A binder for this site on the DUF3572 domain-containing protein from Alphaproteobacteria has to serve two kinds of chemistry at once. A largely nonpolar helical surface lies beside an arginine and its acidic neighbours, so an antibody Fv must cover the first while finding partners for charges of both signs.

Target sequence: MKAEQAETIALQAIAYIGANEYALNALMSQSGMGPDDLRENLTDPAFLAGIMDFLLADEGNLLAFCEEINCQPELIVSARRALPGAENLWDG

Starting Fv: VH: EVQLVQSGAEVKKPGSSVKVSCKASGYTFTKSTINWVRQAPGQGLEWMGEIIVLVLVTFYAQKFQGRVTITADKSTSTAYMELSSLRSEDTAVYYCARAPQKKKDHYAMDYWGQGTTVTVSS VL: DIQMTQSPSSLSASVGDRVTITCRISENVGNRLAWYQQKPGKAPKLLIYAADKLADGVPSRFSGSGSGTDFTLTISSLQPEDFATYYCQHLLGDEYTFGQGTKLEIK

The structures and binding effects described here are inferred by computation, not observed in experiments. Numbering runs sequentially along each chain. Antibody residues carry a VH or VL label, and unlabelled residues belong to the target.

At the start, CDR-H2 covers the nonpolar surface: VH L54 and VH V55 together touch L11, I14, A15 and L42, VH I52 lies against L38 and R39, and VH F59 rests on P35. R39 forms a salt bridge with VH E50 and hydrogen bonds with VH Q101, VL G93 and VL Y96. VL R32 pairs with both D36 and E40, while VH H106 hydrogen-bonds to E40. Each variant is compared with its parent, the best design so far.

VL G93M+D94E+Y96W is predicted to diminish binding. In CDR-L3, VL M93 keeps the backbone hydrogen bond to R39 but loses the one to D36. VL W96 only grazes R39, lacking the hydroxyl with which tyrosine can bond to it, and VL R32 loses its salt bridge to E40. New contacts, including VL E94 against P35, apparently do not compensate.

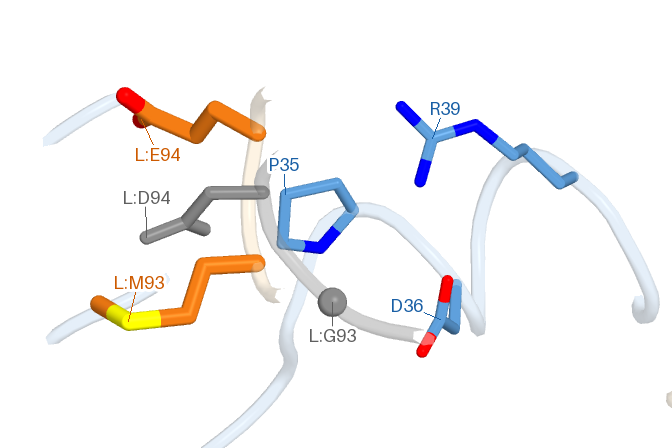
VL G93M and D94E near P35, D36 and R39, with old side chains in gray, new ones in orange and target residues in blue. Here and below, any dashes link polar atoms that lie close in one sampled model; the description keeps to bonds found in a majority of the models.

VH H106F + VL L91N gives a predicted loss. Phenylalanine cannot replace the hydrogen bond from VH H106 to E40 and finds no stable contact of its own. VL 91 only brushes D36 either way, so the missing bond is a plausible, though unisolated, cause.

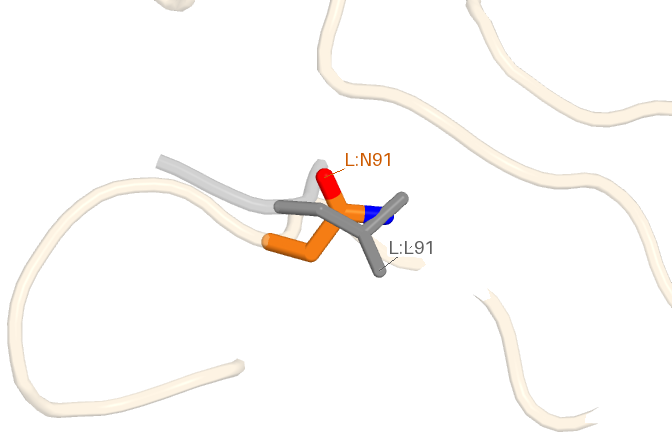
VL L91N, with no target residue close enough to be drawn.

For VH Q101L+D105T + VL R32K, the prediction is a loss. VH L101 lies against R39 but cannot hydrogen-bond to its backbone as glutamine does. VL K32 keeps both salt bridges while giving up close packing with D36, and the bond from VL G93 to D36 also goes. VH 105 makes no lasting contact. Added CDR-H3 packing seems a poor exchange for these polar interactions.

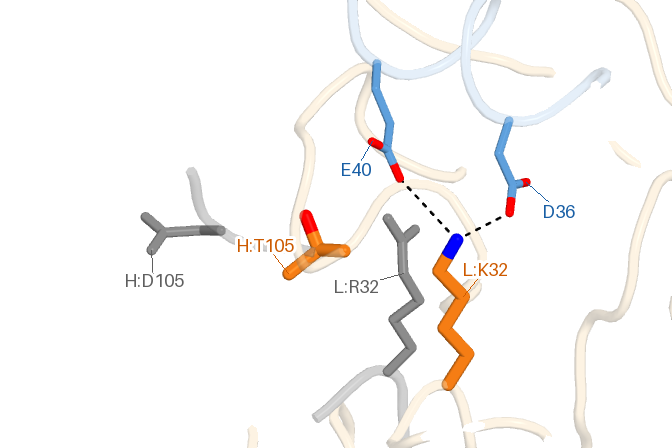
VL R32K and VH D105T, shown with D36 and E40.

VL L92I+G93T is predicted to diminish binding. VL 92 stays at the margin of D36, while VL T93, like methionine earlier, retains only the R39 backbone bond. Glycine can adopt backbone angles that other residues resist, which may suit this loop.

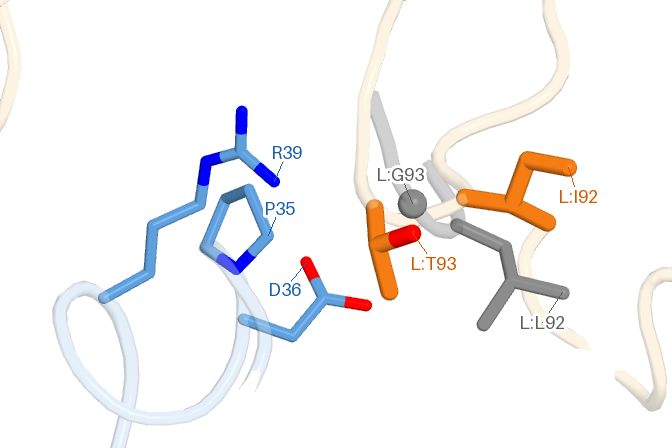
VL G93T and L92I beside P35, D36 and R39.

A predicted loss follows VH L54Q + VL G93A. Alanine preserves both backbone bonds, so losing the D36 bond cannot explain every setback involving VL 93. VH Q54 still touches L11 and L42, but brings a polar amide to nonpolar partners, which may be costly. VH Q101 also loses its bond to the R39 backbone.

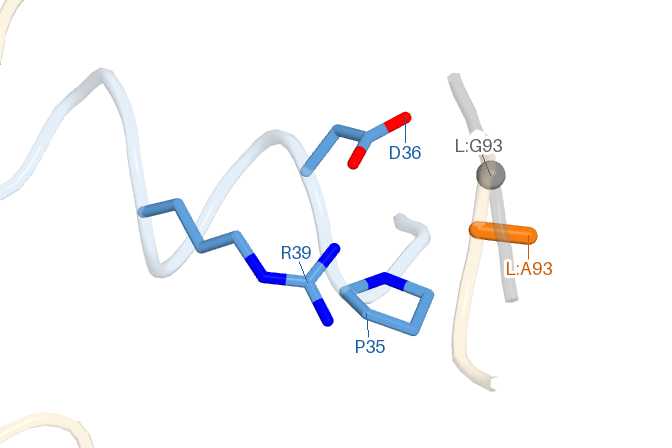
VL G93A with P35, D36 and R39.

VH V55L+F59I brings a large predicted loss, and the complex cannot be modelled reliably. In the parent, VH V55 nestles among L11, I14, A15 and L42, where a longer leucine may not fit. Isoleucine at VH 59 also removes the flat ring that rests on P35. Either could be responsible.

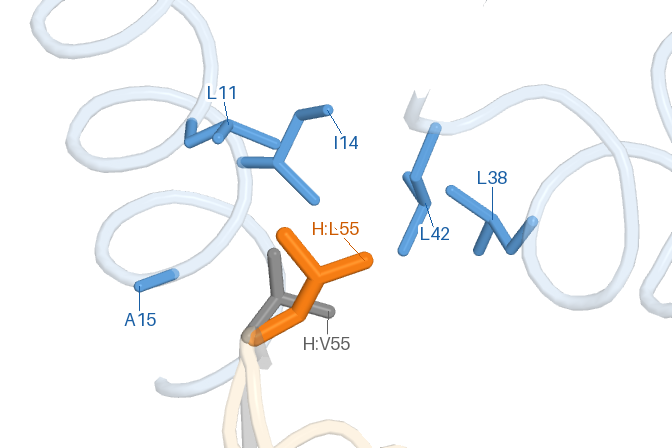
VH V55L overlaid on the parent's pose, among L11, I14, A15, L38 and L42.

VH L54M+K103D leaves predicted binding essentially unchanged. Methionine, flexible and nonpolar, maintains leucine's contacts with L11 and L42. The charge reversal at VH 103 removes only a glancing contact with E40. The parent is retained.

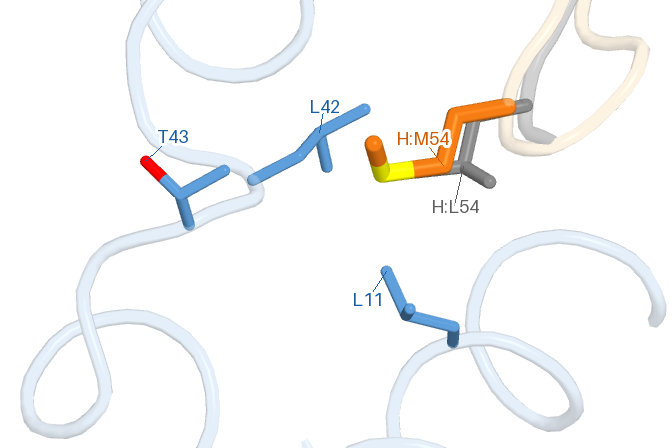
VH L54M next to L11, L42 and T43.

VL L92F+G93N is predicted to diminish binding sharply. With no dependable model of the complex, the new contacts are unknown. The variant adds an aromatic ring near D36 and replaces the glycine whose backbone bonds to D36 and R39, so crowding or a reshaped loop is conceivable.

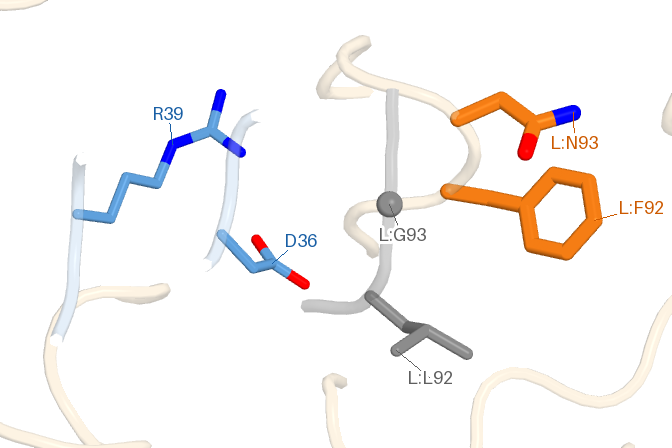
VL G93N and L92F near D36 and R39.

VH V57I+A99R gives a predicted gain and becomes the parent. VH V57 only skims I14, G18 and L38, whereas isoleucine, one carbon larger, settles against G18 and L24. That plausibly fills spare room on the nonpolar surface. VH R99 replaces a noncontacting alanine and puts a positive charge near R39, which would ordinarily repel it. Its separate effect is unknown.

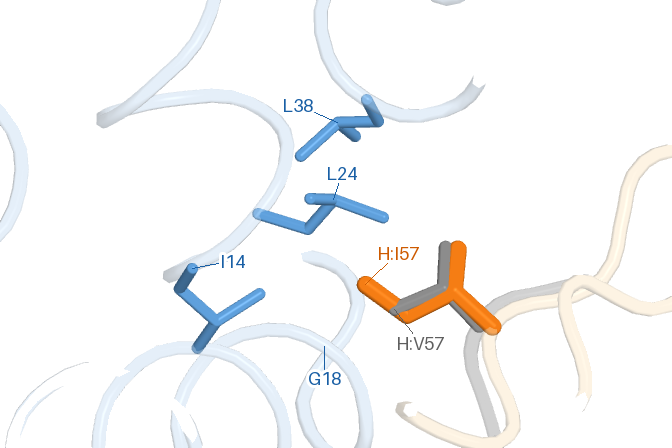
VH V57I with I14, G18, L24 and L38.

With VH I57D + VL Y96W comes a large predicted loss, and no trustworthy binding geometry. Aspartate would put a charge where isoleucine meets G18 and L24, neither of which offers a countercharge. Tryptophan again removes the tyrosine that bonds to R39. Both parts of the interface may suffer.

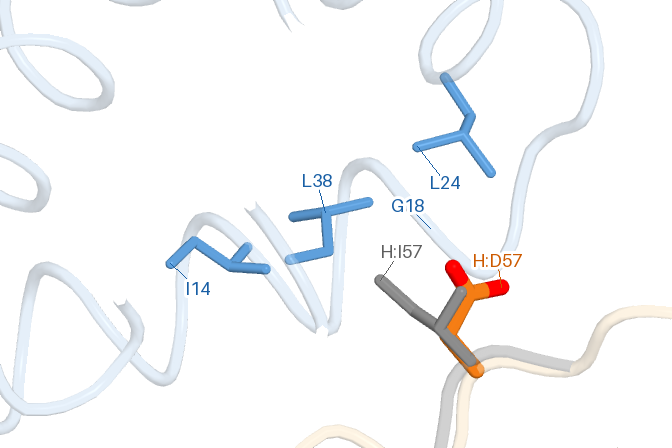
VH I57D overlaid on the parent's pose, near I14, G18, L24 and L38.

VH H106R + VL L91T+L92Y is predicted to diminish binding greatly. Arginine might seem a natural partner for E40, yet VH R106 makes no persistent contact, and histidine's hydrogen bond is gone. Both VL positions remain peripheral to D36. With VH R99 and VH Q101 gaining contacts, the interface changes do not explain the size of the loss.

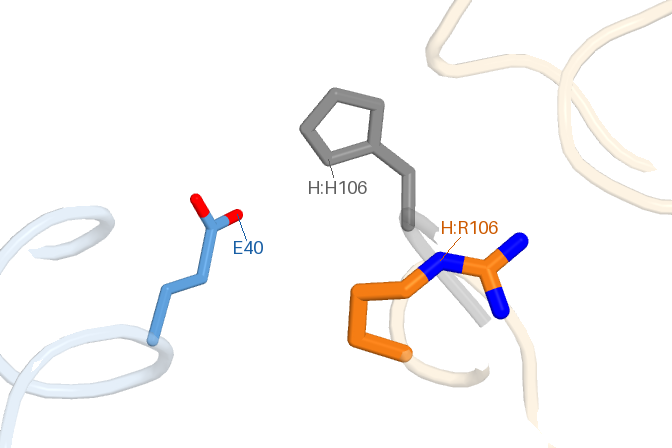
VH H106R shown with E40.

The predicted loss for VH R99D + VL Y96Q is large. Aspartate removes the like charge near R39 but forms no salt bridge with it. VL Q96 gives up tyrosine's hydrogen bond and packing, scarcely reaching R39. VH I57 also loses L24, and VH K103 loses a salt bridge to D44. Relieving an apparent repulsion is evidently not enough here.

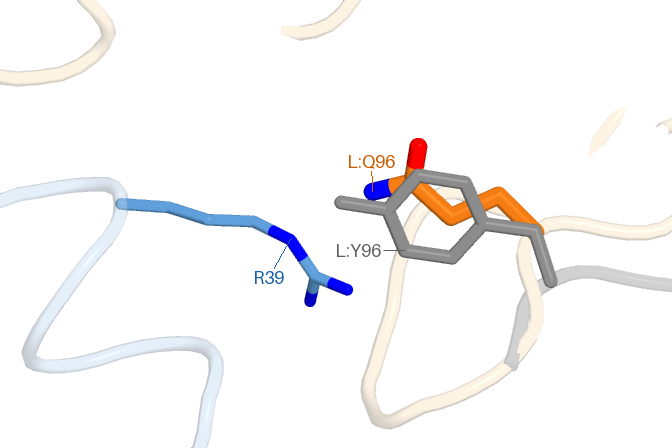
VL Y96Q beside R39.

VH T33I+K102R + VL L33F is predicted to boost binding, and all three substitutions carry forward. In CDR-H1, VH I33 lies against R39, where threonine has no steady contact. Arginine's hydrocarbon stem can welcome such a nonpolar neighbour. VH F59 gains L38 and VH Q101 bonds to the L38 backbone, although VL R32 loses packing with D36. The other two substituted positions make no stable contact here, but indirect contributions remain possible.

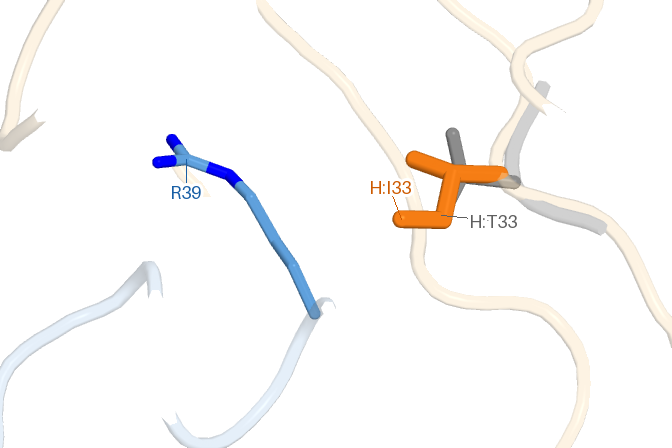
VH T33I against R39.

VH L54M+V55W produces a large predicted loss, with no reliable placement on the target. Since VH L54M is tolerated in an earlier variant, suspicion falls on tryptophan. Its double ring is probably too bulky for the space valine occupies among I14, A15 and L42, consistent with the earlier leucine result.

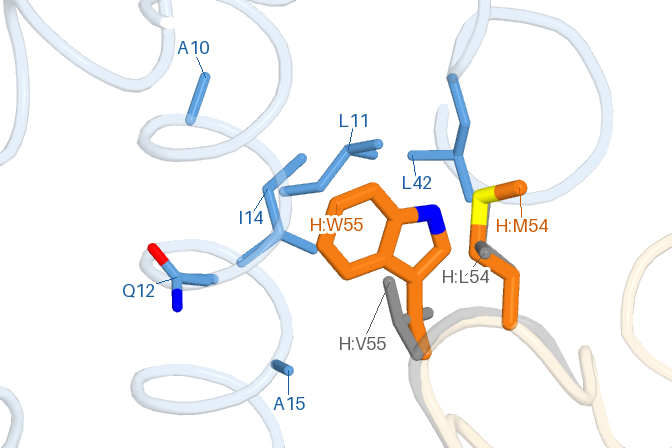
VH V55W and L54M overlaid on the parent's pose, with A10, L11, Q12, I14, A15 and L42.

VH L54F+Y107F is predicted to diminish binding severely, and the modelled arrangement is uncertain. A rigid ring at VH 54 may fit L11 and L42 less well than leucine or methionine. VH Y107 makes only slight contact with E40, but losing its hydroxyl could also matter.

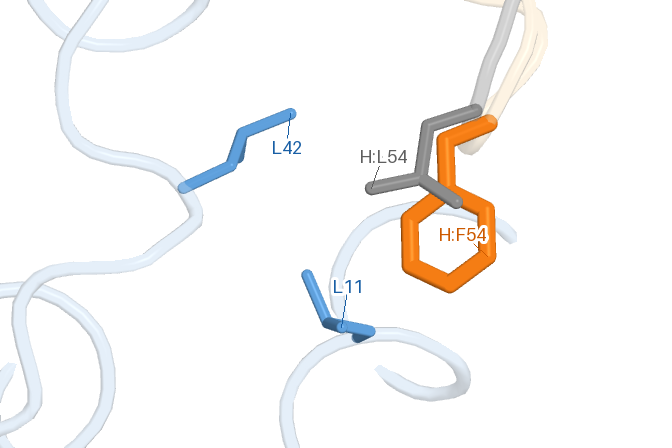
VH L54F near L11 and L42.

VH E50D + VL L91S yields a predicted gain and is kept. The shorter VH D50 retains the salt bridge to R39 while shedding glutamate's packing against it. VL S91 remains marginal to D36, but VL R32 regains packing and a salt bridge there. The recently added L38 contacts disappear. Smaller side chains may let the charged groups settle better, though neither substitution is tested alone.

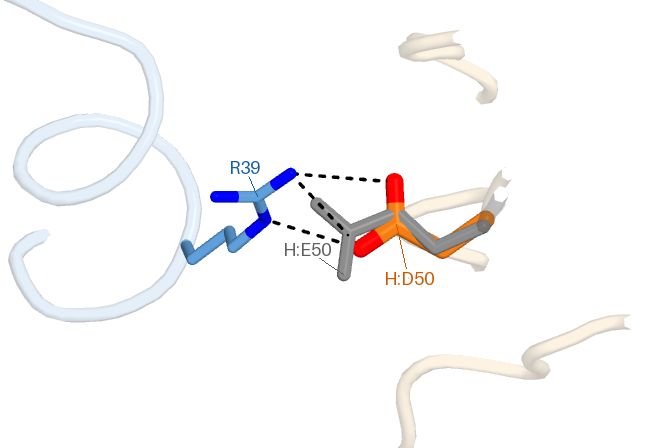
VH E50D with R39.

This is the best design overall, carrying VH T33I+E50D+V57I+A99R+K102R + VL L33F+L91S. It shows a large predicted gain over the start, with a confidently modelled interface.

Final Fv: VH: EVQLVQSGAEVKKPGSSVKVSCKASGYTFTKSIINWVRQAPGQGLEWMGDIIVLVLITFYAQKFQGRVTITADKSTSTAYMELSSLRSEDTAVYYCARRPQRKKDHYAMDYWGQGTTVTVSS VL: DIQMTQSPSSLSASVGDRVTITCRISENVGNRFAWYQQKPGKAPKLLIYAADKLADGVPSRFSGSGSGTDFTLTISSLQPEDFATYYCQHSLGDEYTFGQGTKLEIK

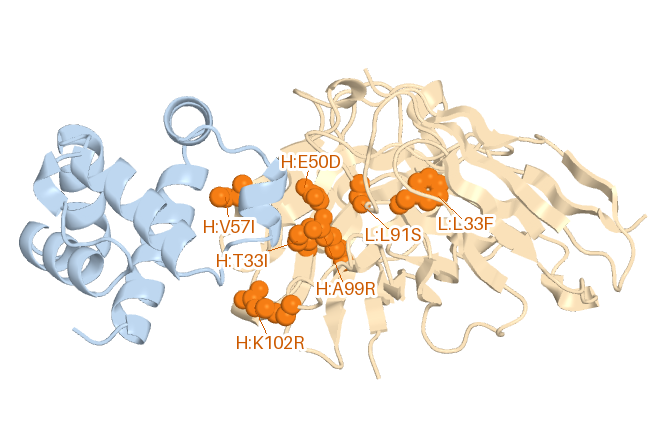
The whole final complex, with the target in pale blue, the Fv in pale orange and side chains that differ from the start as orange spheres.

The predictions favor a binder that surrounds R39 with complementary chemistry: a short acid at VH 50, isoleucines at VH 33 and VH 52, tyrosine at VL 96, and glutamine at VH 101 to meet its backbone. Glycine at VL 93 bonds to both D36 and R39, and arginine at VL 32 pairs with D36 and E40. In the final model, VH R99 also forms a salt bridge with E40 despite its proximity to R39, VH Y107 rests on E40, and VH R102 touches T43. Histidine remains preferable to the replacements tried at VH 106, although its E40 bond is absent from that model.

On the nonpolar surface, the predictions favor carefully sized side chains: leucine or methionine at VH 54 for L11 and L42, valine at VH 55 for I14, A15 and L42, isoleucine at VH 57 for I14, G18 and L24, and phenylalanine at VH 59 for M28 and P35. Because every variant combines substitutions, these individual preferences remain inferences. The changes to avoid appear to be extra bulk at VH 55, a ring or amide at VH 54, a charge at VH 57, and replacing VL G93 or VL Y96.